# A minibinder on the helical face of ribonuclease VapC

The binder covered a largely helical surface of ribonuclease VapC, where a nonpolar patch lay between a histidine-bearing helix and loops with exposed backbone groups.

Target sequence: MTTTDPLWLLDVNVLMALAHPSHVHHGAAHAWFATVTAFATTALTETGLLRLSMNPAVTGQQISPSAALGLLSAIRALPAHRSVSDGASLAAPAIISTPAGYKQVTDLHLVNLAATSDAVLVTFDSRLANALHPDDRRHVHVLSPVAP

Starting minibinder, 93 residues: MDKEKLKNSLNFVKLYYSEQLKQMLENAKSEEERERIFRELKEKFQKAMEKLVKIAEEGGKDAKENAEKYEKIIEEFIKDFEKFYEELKKKFK

A model of the two together, with the target as the first chain:
């Protein structure tokens, strides 16, 4: 029995796009988010949110550590939020795809985590999806970067 | 667009502006500066919400009717933001 309502595991850029109104993909992320019942974060993507939120080259403004932590805490408190524990390893993967090089390792880890967690990784990166073995593509959902 | 799903998106946006308000009020040196910060963030929050609503409106057949319904939702969020500001102000007395 399959559900039509997957658990959406957000990659860091999608999470940043939802959380930061100045993000170039903010509108596109929220157009999609309006269809979502539940979304997930994991320690790796939460750490990424913190690091990028405090980087003014990314956000265009100075955000303090306490404000970034407050934002993360508030996101985790949303009713639709779920936590996914990061217990997956590419050394014993649930996916067929293997990394082509060092630049793909983190993204592939998240695909593998989604596969082991009955979740679907959400990303703007169509190249990630295109590089996957076809049988693994069901673990990834690619968002259009353009708001309607 | 489902009214409840739109509220989920607007709640997500509210988290950002609520945290920015907290940070900026803590650094402000006067009541006048805090009022200015609040007005500016409220305006930005309203514009951010209007952009998201406009995206939802362009997707629907009943755009005019939905525009009035969505405007009321934005007003509710602004009222909540104003209430949040009033609670924060208690910390500076």
């Amino acid at each position: 029995m399959t559900t039509t309502d997957p658990l959406w595991l957000l990659d860091v850029n999608v999470l940043m796009a939802l959380a930061h109104p100045s993000h170039v993909h903010h509108g596109a992320a929220h157009a999609w988010f309006a269809t979502v019942t539940a979304f997930a974060t994991t320690a790796l993507t939460e750490t990424g949110l913190l690091r990028l939120s405090m980087n003014p080259a990314v956000t265009g403004q100075q955000i303090s550590p306490s404000a970034a932590l407050g934002l993360l805490s508030a996101i985790r408190a949303l009713p639709a939020h779920r936590s996914v524990s990061d217990g997956a390893s590419l050394a014993a993967p649930a996916i067929i795809s293997t990394p082509a090089g060092y630049k793909q390792v983190t993204d592939l880890h998240l695909v593998n985590l989604a596969a082991t967690s009955d979740a679907v990784l959400v990303t703007f990166d169509s190249r990630l999806a295109n590089a996957l073995h076809p049988d693994d593509r069901r673990h990834v959902h690619v968002l259009s970067p353009v708001a309607p | 667009m489902d009214k409840e799903k739109l509220k989920n998106s607007l709640n997500f946006v509210k988290l950002y502006y609520s945290e920015q308000l907290k940070q900026m009020l803590e650094n402000a040196k006067s009541e006048e500066e805090r009022e200015r910060i609040f007005r500016e963030l409220k305006e930005k929050f309203q514009k951010a919400m209007e952009k998201l609503v406009k995206i939802a409106e362009e997707g629907g057949k009943d755009a005019k009717e939905n525009a009035e319904k969505y405007e009321k939702i934005i007003e509710e969020f602004i009222k909540d933001f104003e209430k949040f500001y009033e609670e924060l102000k208690k910390k500076f007395k």

All structures and binding changes described here were predicted by computation, and none was observed experimentally.

The binder's first helix ran from target A34, across the patch around I75 and L78, to the target loop spanning Q61 to S64. Its second helix leaned on target G27 and H30. Each design applied swaps to the incumbent, the best binder so far.

## The middle of the first helix

The first design was N8W+V13N+Y16W+E19W. Binder N8 and V13 had only grazed the target, E19 had rested on target G70 and L71, and Y16 had met target H20 and P21 while hydrogen-bonding to Q61. When these swaps were tried, binding dropped sharply, per the model. No reliable pose emerged. The bulky tryptophans may have crowded the interface, but no swap could be singled out.

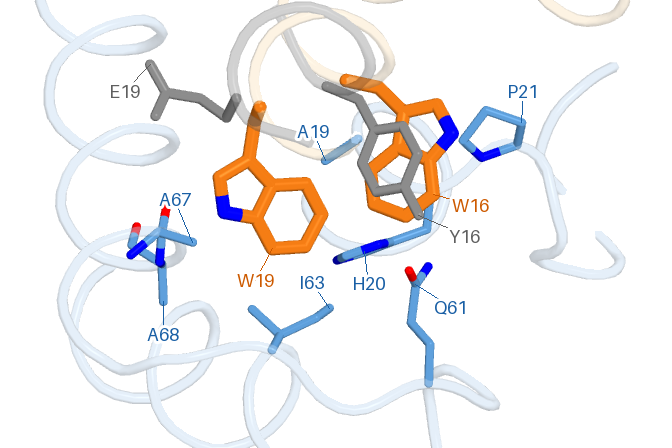
Y16W and E19W near target H20, P21, Q61 and A67, with old side chains gray, new ones orange and target residues blue. Dashes in these pictures mark polar contacts in a single prediction; the description keeps to bonds found in a majority of the models.

Next came F12L+E19R+Q23K. Binder F12 had reached among target L18, F33, I75 and their neighbours, E19 had lain against target L71, and Q23 had hydrogen-bonded to target Q62 and S64. It seemed from the prediction that this variant bound far less strongly than the incumbent. It could not be placed with confidence. Lysine cannot accept hydrogen bonds as glutamine does, which may have contributed.

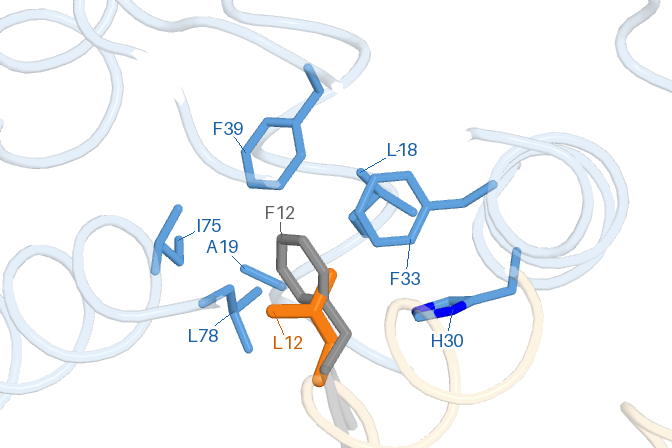
F12L among target L18, F33, I75 and L78.

S9D+F12N+I55Y replaced the same phenylalanine, along with S9, which had hydrogen-bonded to target H30, and I55, which had touched target G27. The variant's predicted grip was much looser than before, and its position was uncertain. Putting polar asparagine in a nonpolar patch was one plausible cost.

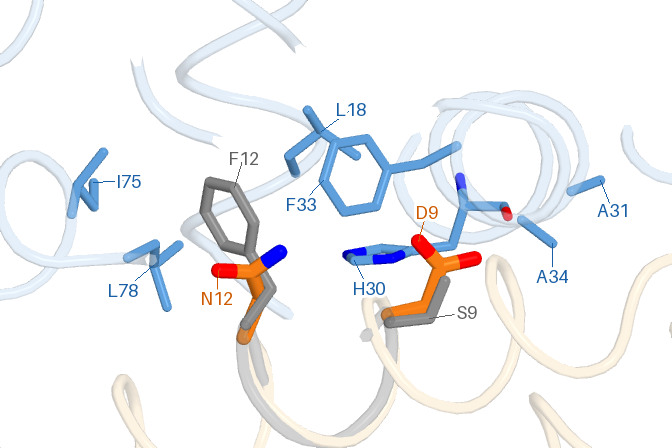
F12N and S9D, laid onto the earlier pose, near target H30, F33 and I75.

In K5V+Y17V+E19Y, the old K5 had touched target A34 and bonded to the T35 backbone, Y17 had covered target P21, and E19 had met target G70 and L71. Assessed for binding, the variant was predicted to fall far below the incumbent. There was no dependable pose to explain why, though valine is short and a poor helix former.

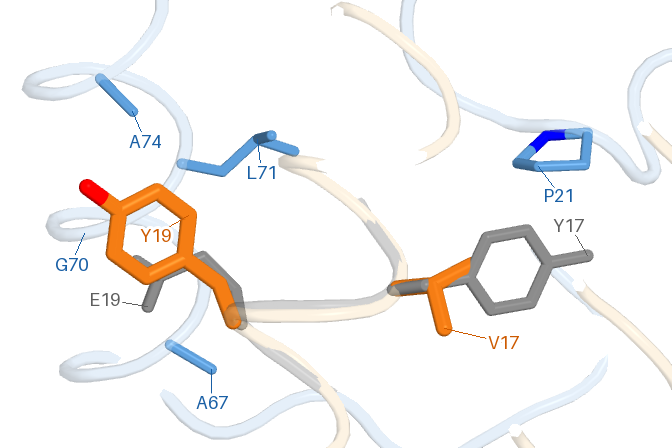
E19Y and Y17V, laid onto the earlier pose, near target P21, G70 and L71.

## The rim around target F33 to V36

K5Y+E19L+L52Q+E58M changed K5, beside target A34, and E19, beside target L71. On the second helix, L52 had leaned on target H30 and E58 had brushed target P148. Once these swaps were introduced, the design became a much weaker binder in the model. Y5 lay along target A34, T35 and T37, L19 met target A67 and L71, and Q52 stayed on target H30. The lysine's hydrogen bond disappeared, as did Y17's packing on target P21, so the new contacts may have come at the expense of better ones.

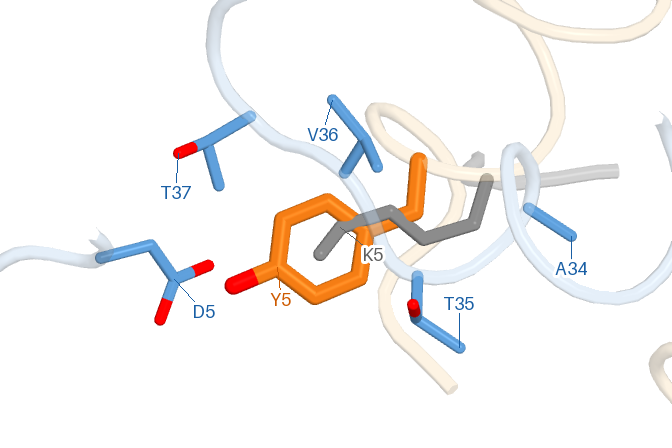
K5Y beside target A34, T35, V36 and T37.

N8Q+Y17H+L52F+E58M altered light contacts with target F33 and P148, made by N8 and E58, and firmer ones with target P21 and H30, made by Y17 and L52. Introducing it gave a steep decline in predicted binding. Q8 gained a hydrogen bond to the target V36 backbone and F52 kept target H30, but H17 scarcely reached target P21. The added bond apparently could not offset the other changes.

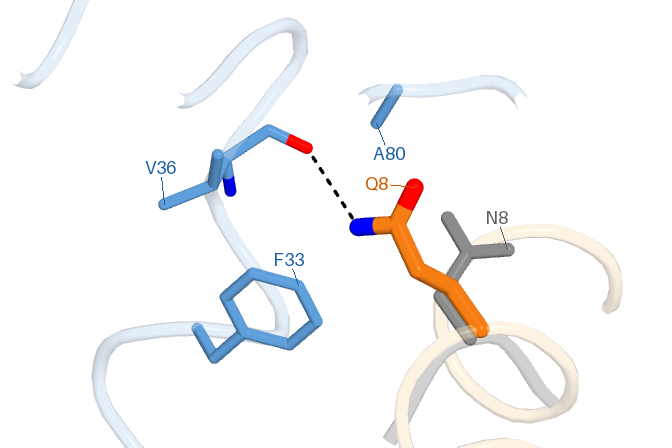
N8Q beside target F33, V36 and A80.

## The nonpolar patch and its flanks

F12L, applied alone to the starting design, removed the ring that had contacted target L18, A19, H30, F33, F39, I75 and L78. When it was tried, binding rose, per the model, and this design became the incumbent. L12 settled against target A74, I75 and L78, while binder N8 reached target L78 and K5 bonded to the target V36 backbone.

Leucine touched less of the target, but may have let the whole helix sit more comfortably. The result also suggested that the earlier trouble with F12L+E19R+Q23K involved one or both positively charged side chains.

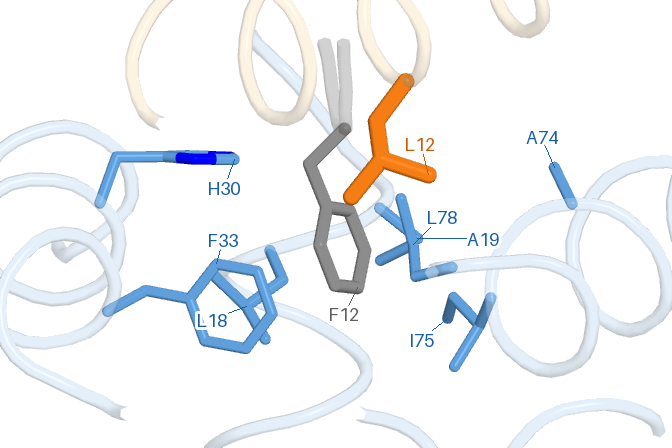
F12L with target F33, A74, I75 and L78.

With L12 carried forward, the next design was K5L+A48I+K51I. K5 had held target A34 and V36, A48 had skimmed target P21, and K51 had lacked a steady partner. The modelled grip was far looser than before. L5 and I48 made only glancing contacts, the pose shifted, and binder Q23 lost its bonds to the target backbone. Leucine cannot replace lysine's hydrogen bond, so losing that tether may have unsettled the helix.

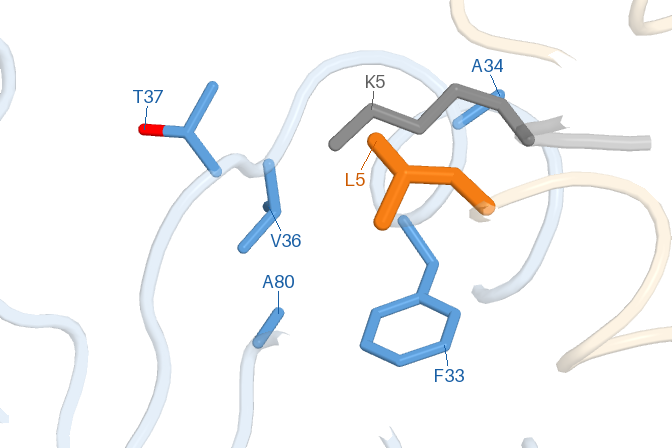
K5L near target A34, V36 and T37.

E19Q removed the charge from a side chain that now rested on target A67. The variant seemed, in the calculation, to bind less strongly than the incumbent. Q19 moved onto target G70, and binder Q20 lost its hydrogen bond to target Q61, a possible source of the decline.

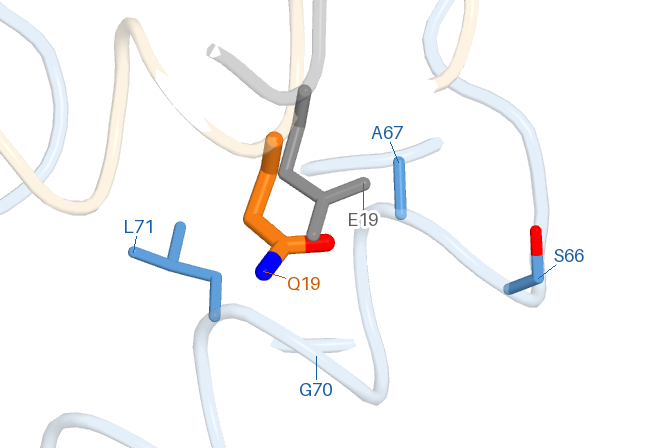
E19Q beside target A67, G70 and L71.

Y16I+E19Y+Q20Y+F38Y replaced Y16 and Q20, both hydrogen-bonded to target Q61, together with E19, on target A67, and F38, which had no lasting contact. When binding was assessed, the variant was computed to be far weaker than the incumbent. I16 met target A19 and P21, Y19 bonded to the target G70 backbone, and Y20 bonded to target H20. However, the binder shifted, and K5 left target A34 and V36. The new bonds probably belonged to a poorer overall fit.

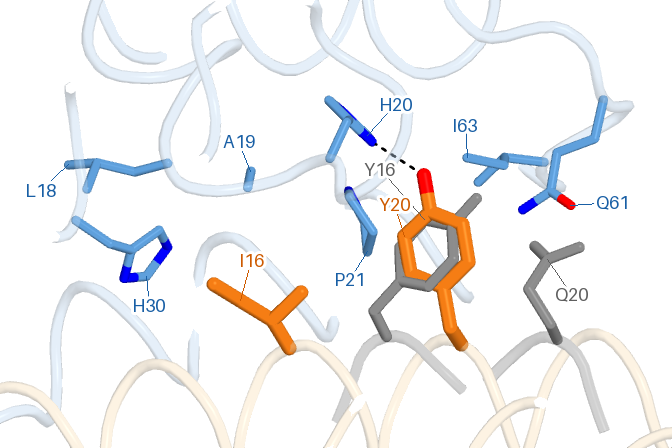
Y16I and Q20Y near target A19, H20, P21 and Q61.

In M1F+K5R+E19N+L52M, the old M1 and K5 had shared target A34, E19 had touched target A67, and L52 had touched target H30. With these swaps in place, the design became a much weaker predicted binder. The replacements kept those partners, and N19 added a bond to the target A67 backbone. Binder Q23 lost a hydrogen bond to target S64, but the contacts did not clearly explain so large a drop.

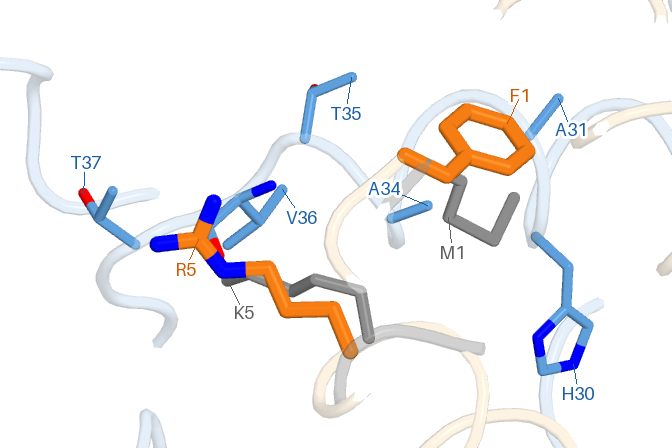
K5R and M1F around target A34, T35 and V36.

## Around target P21 and the helix bearing L71

Y17F removed only the hydroxyl from a ring lying on target P21. Introducing it brought a large decline in computed binding. F17 still covered the proline, but binder K5 moved its bond from target V36 to T35, N8 left target L78, and L12 left target A74. The hydroxyl had no identified partner on the target, so why it mattered remained unclear.

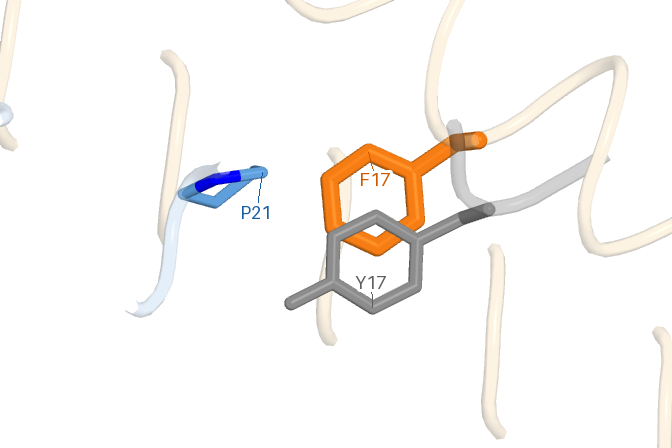
Y17F against target P21.

L12F+V13I+Y70F changed L12, on target A74, I75 and L78, and V13, which had grazed target P21 and H26. Binder Y70 had no steady contact. When this set was tried, modelled binding fell steeply. I13 met target H26 and F12 regained its broad contacts, while the K5 bond to target V36 and the N8 contact with target L78 vanished. This mirrored F12L and pointed to the ring, though the other swaps may have contributed.

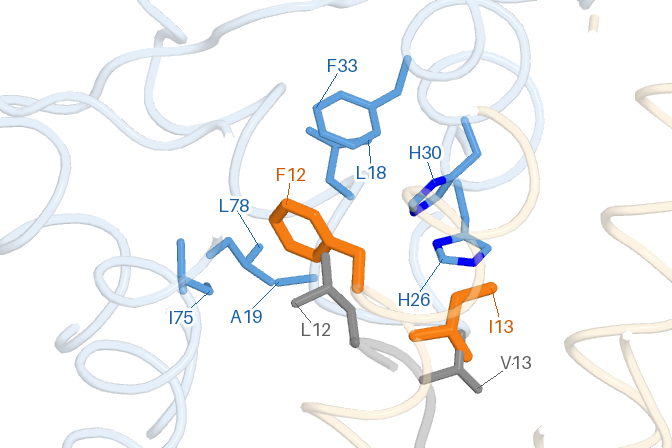
L12F and V13I among target H26, H30, F33 and I75.

Next was K3E+L15N+Y16F+E19Q. K3 had no regular partner, L15 had covered target G70, L71 and A74, and E19 had touched target A67. Y16 had met target H20, P21 and L71 and bonded to Q61. This variant seemed, by prediction, to bind more strongly than the incumbent, and all its swaps were carried forward.

N15 kept target A74, F16 kept target P21 and L71, and Q19 spanned target A67 and G70. Neither F16 nor Q20 bonded to target Q61, so those bonds appeared dispensable here. The contacts offered no clear cause for the gain. Since E19Q alone had been unfavorable, its companions presumably outweighed or altered its effect.

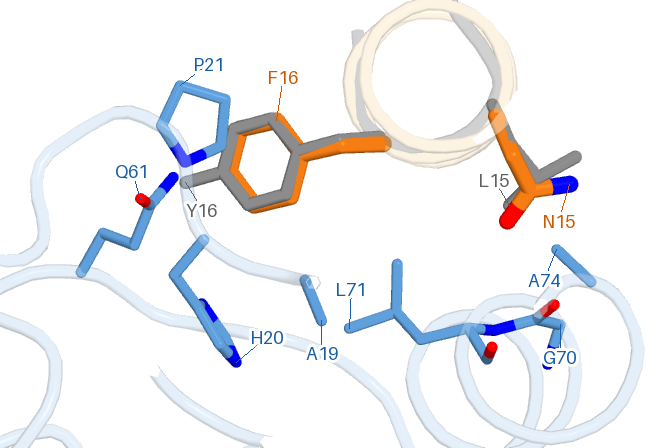
Y16F and L15N near target P21, Q61, L71 and A74.

N8L+N15I+F16I+Q23E changed N8 on target L78, N15 on target A74, F16 on target P21 and L71, and Q23, bonded to target Q62 and S64. The variant's expected grip was much looser than before, with no trustworthy pose. Charged glutamate cannot donate hydrogen bonds as glutamine does, and losing the ring at position 16 may have added to the cost.

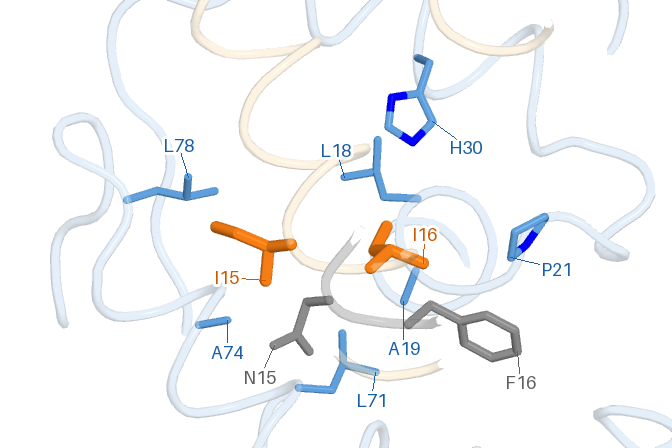
F16I and N15I near target P21, L71 and A74.

D2E+F16I+A48F also removed the ring between target P21 and L71. D2 had no stable contact, and A48 had just reached target P21. Assessed for binding, this variant came out far below the incumbent in the model. I16 met target A19 and P21, F48 pressed on target G27 and H30, and the pose moved. The earlier Y16I design had shifted too, suggesting that branched isoleucine could not bridge to target L71 as a ring did.

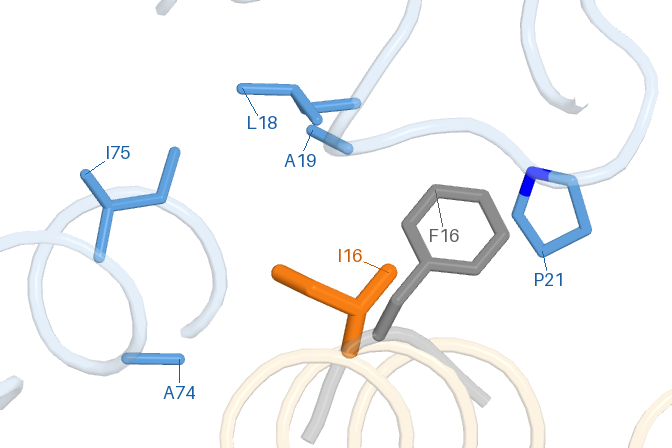
F16I, with the old binder laid onto the new pose, near target A19, P21 and I75.

## Along the first helix, from target P79 to I63

In N8L+Q20M+F92Y, the old N8 had touched target L78, Q20 had hovered near target Q61, Q62 and I63, and F92 had no steady contact. Once these swaps were introduced, the design became a tighter predicted binder and the new incumbent. L8 lay against target L78 and P79, M20 rested on target I63, and binder N15 gained a bond to the target G70 backbone. Y92 stayed off the interface. Replacing amides with nonpolar side chains beside nonpolar partners plausibly helped, though no swap was tested alone.

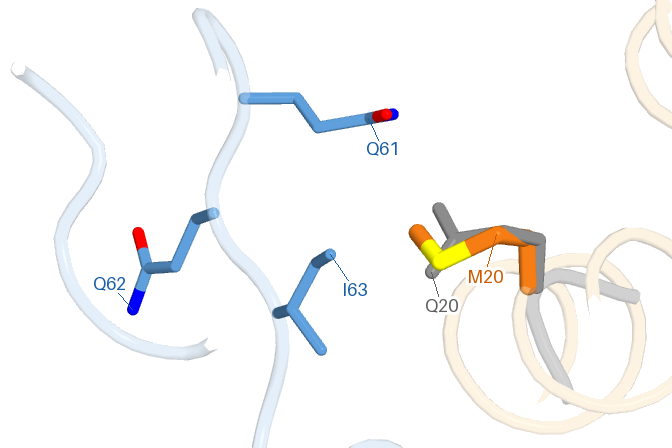
Q20M beside target Q61, Q62 and I63.

M1A+F16D+Q19L+L52Q altered M1 on target A34, F16 on target P21 and L71, Q19 on target A67 and G70, and L52 on target H26 and H30. Introducing it produced a large decline in predicted binding, and no convincing placement was found. Burying aspartate's charge between a proline and a leucine was a likely penalty.

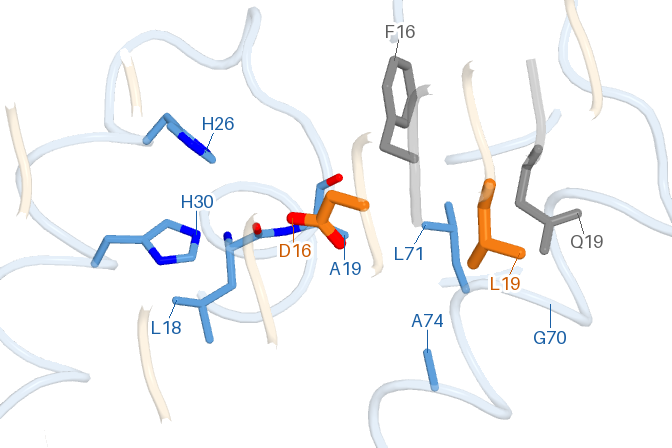
F16D and Q19L near target A19, G70, L71 and A74.

## The whole interface

The best design was the N8L+Q20M+F92Y variant, which differed from the start by K3E+N8L+F12L+L15N+Y16F+E19Q+Q20M+F92Y. It was predicted to bind far better than the starting design, and its interface was modelled with confidence.

Final sequence: MDEEKLKLSLNLVKNFYSQMLKQMLENAKSEEERERIFRELKEKFQKAMEKLVKIAEEGGKDAKENAEKYEKIIEEFIKDFEKFYEELKKKYK

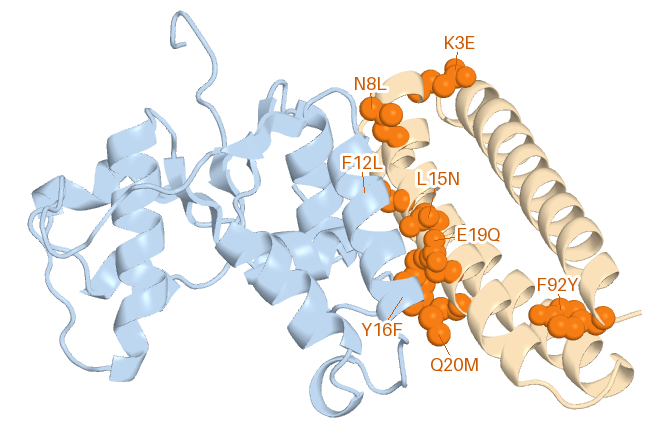
The final complex, with the target pale blue, the binder pale orange and the side chains that differ from the start as orange spheres.

The predictions favored a first helix with nonpolar packing along its length and polar tethers near its ends. At binder position 12, against target A74, I75 and L78, leucine was preferred to phenylalanine, the only gain traced to a single swap. Position 16 did best with phenylalanine or tyrosine between target P21 and L71, and position 17 with tyrosine on target P21. Nonpolar L8 and M20, facing target L78 and I63 respectively, and the amides N15 and Q19, beside target G70, were supported only in combination.

The tethers were binder K5, bonded to the target V36 backbone, and Q23, bonded to target Q62 and S64. Every incumbent kept both residues, along with S9 and L52 beside target H30. The predictions disfavored designs that replaced these, or that put isoleucine, tryptophan or aspartate at position 16 or an aromatic ring at position 19, although those swaps always came with others. They also argued against adding contacts that moved the helix from its seat.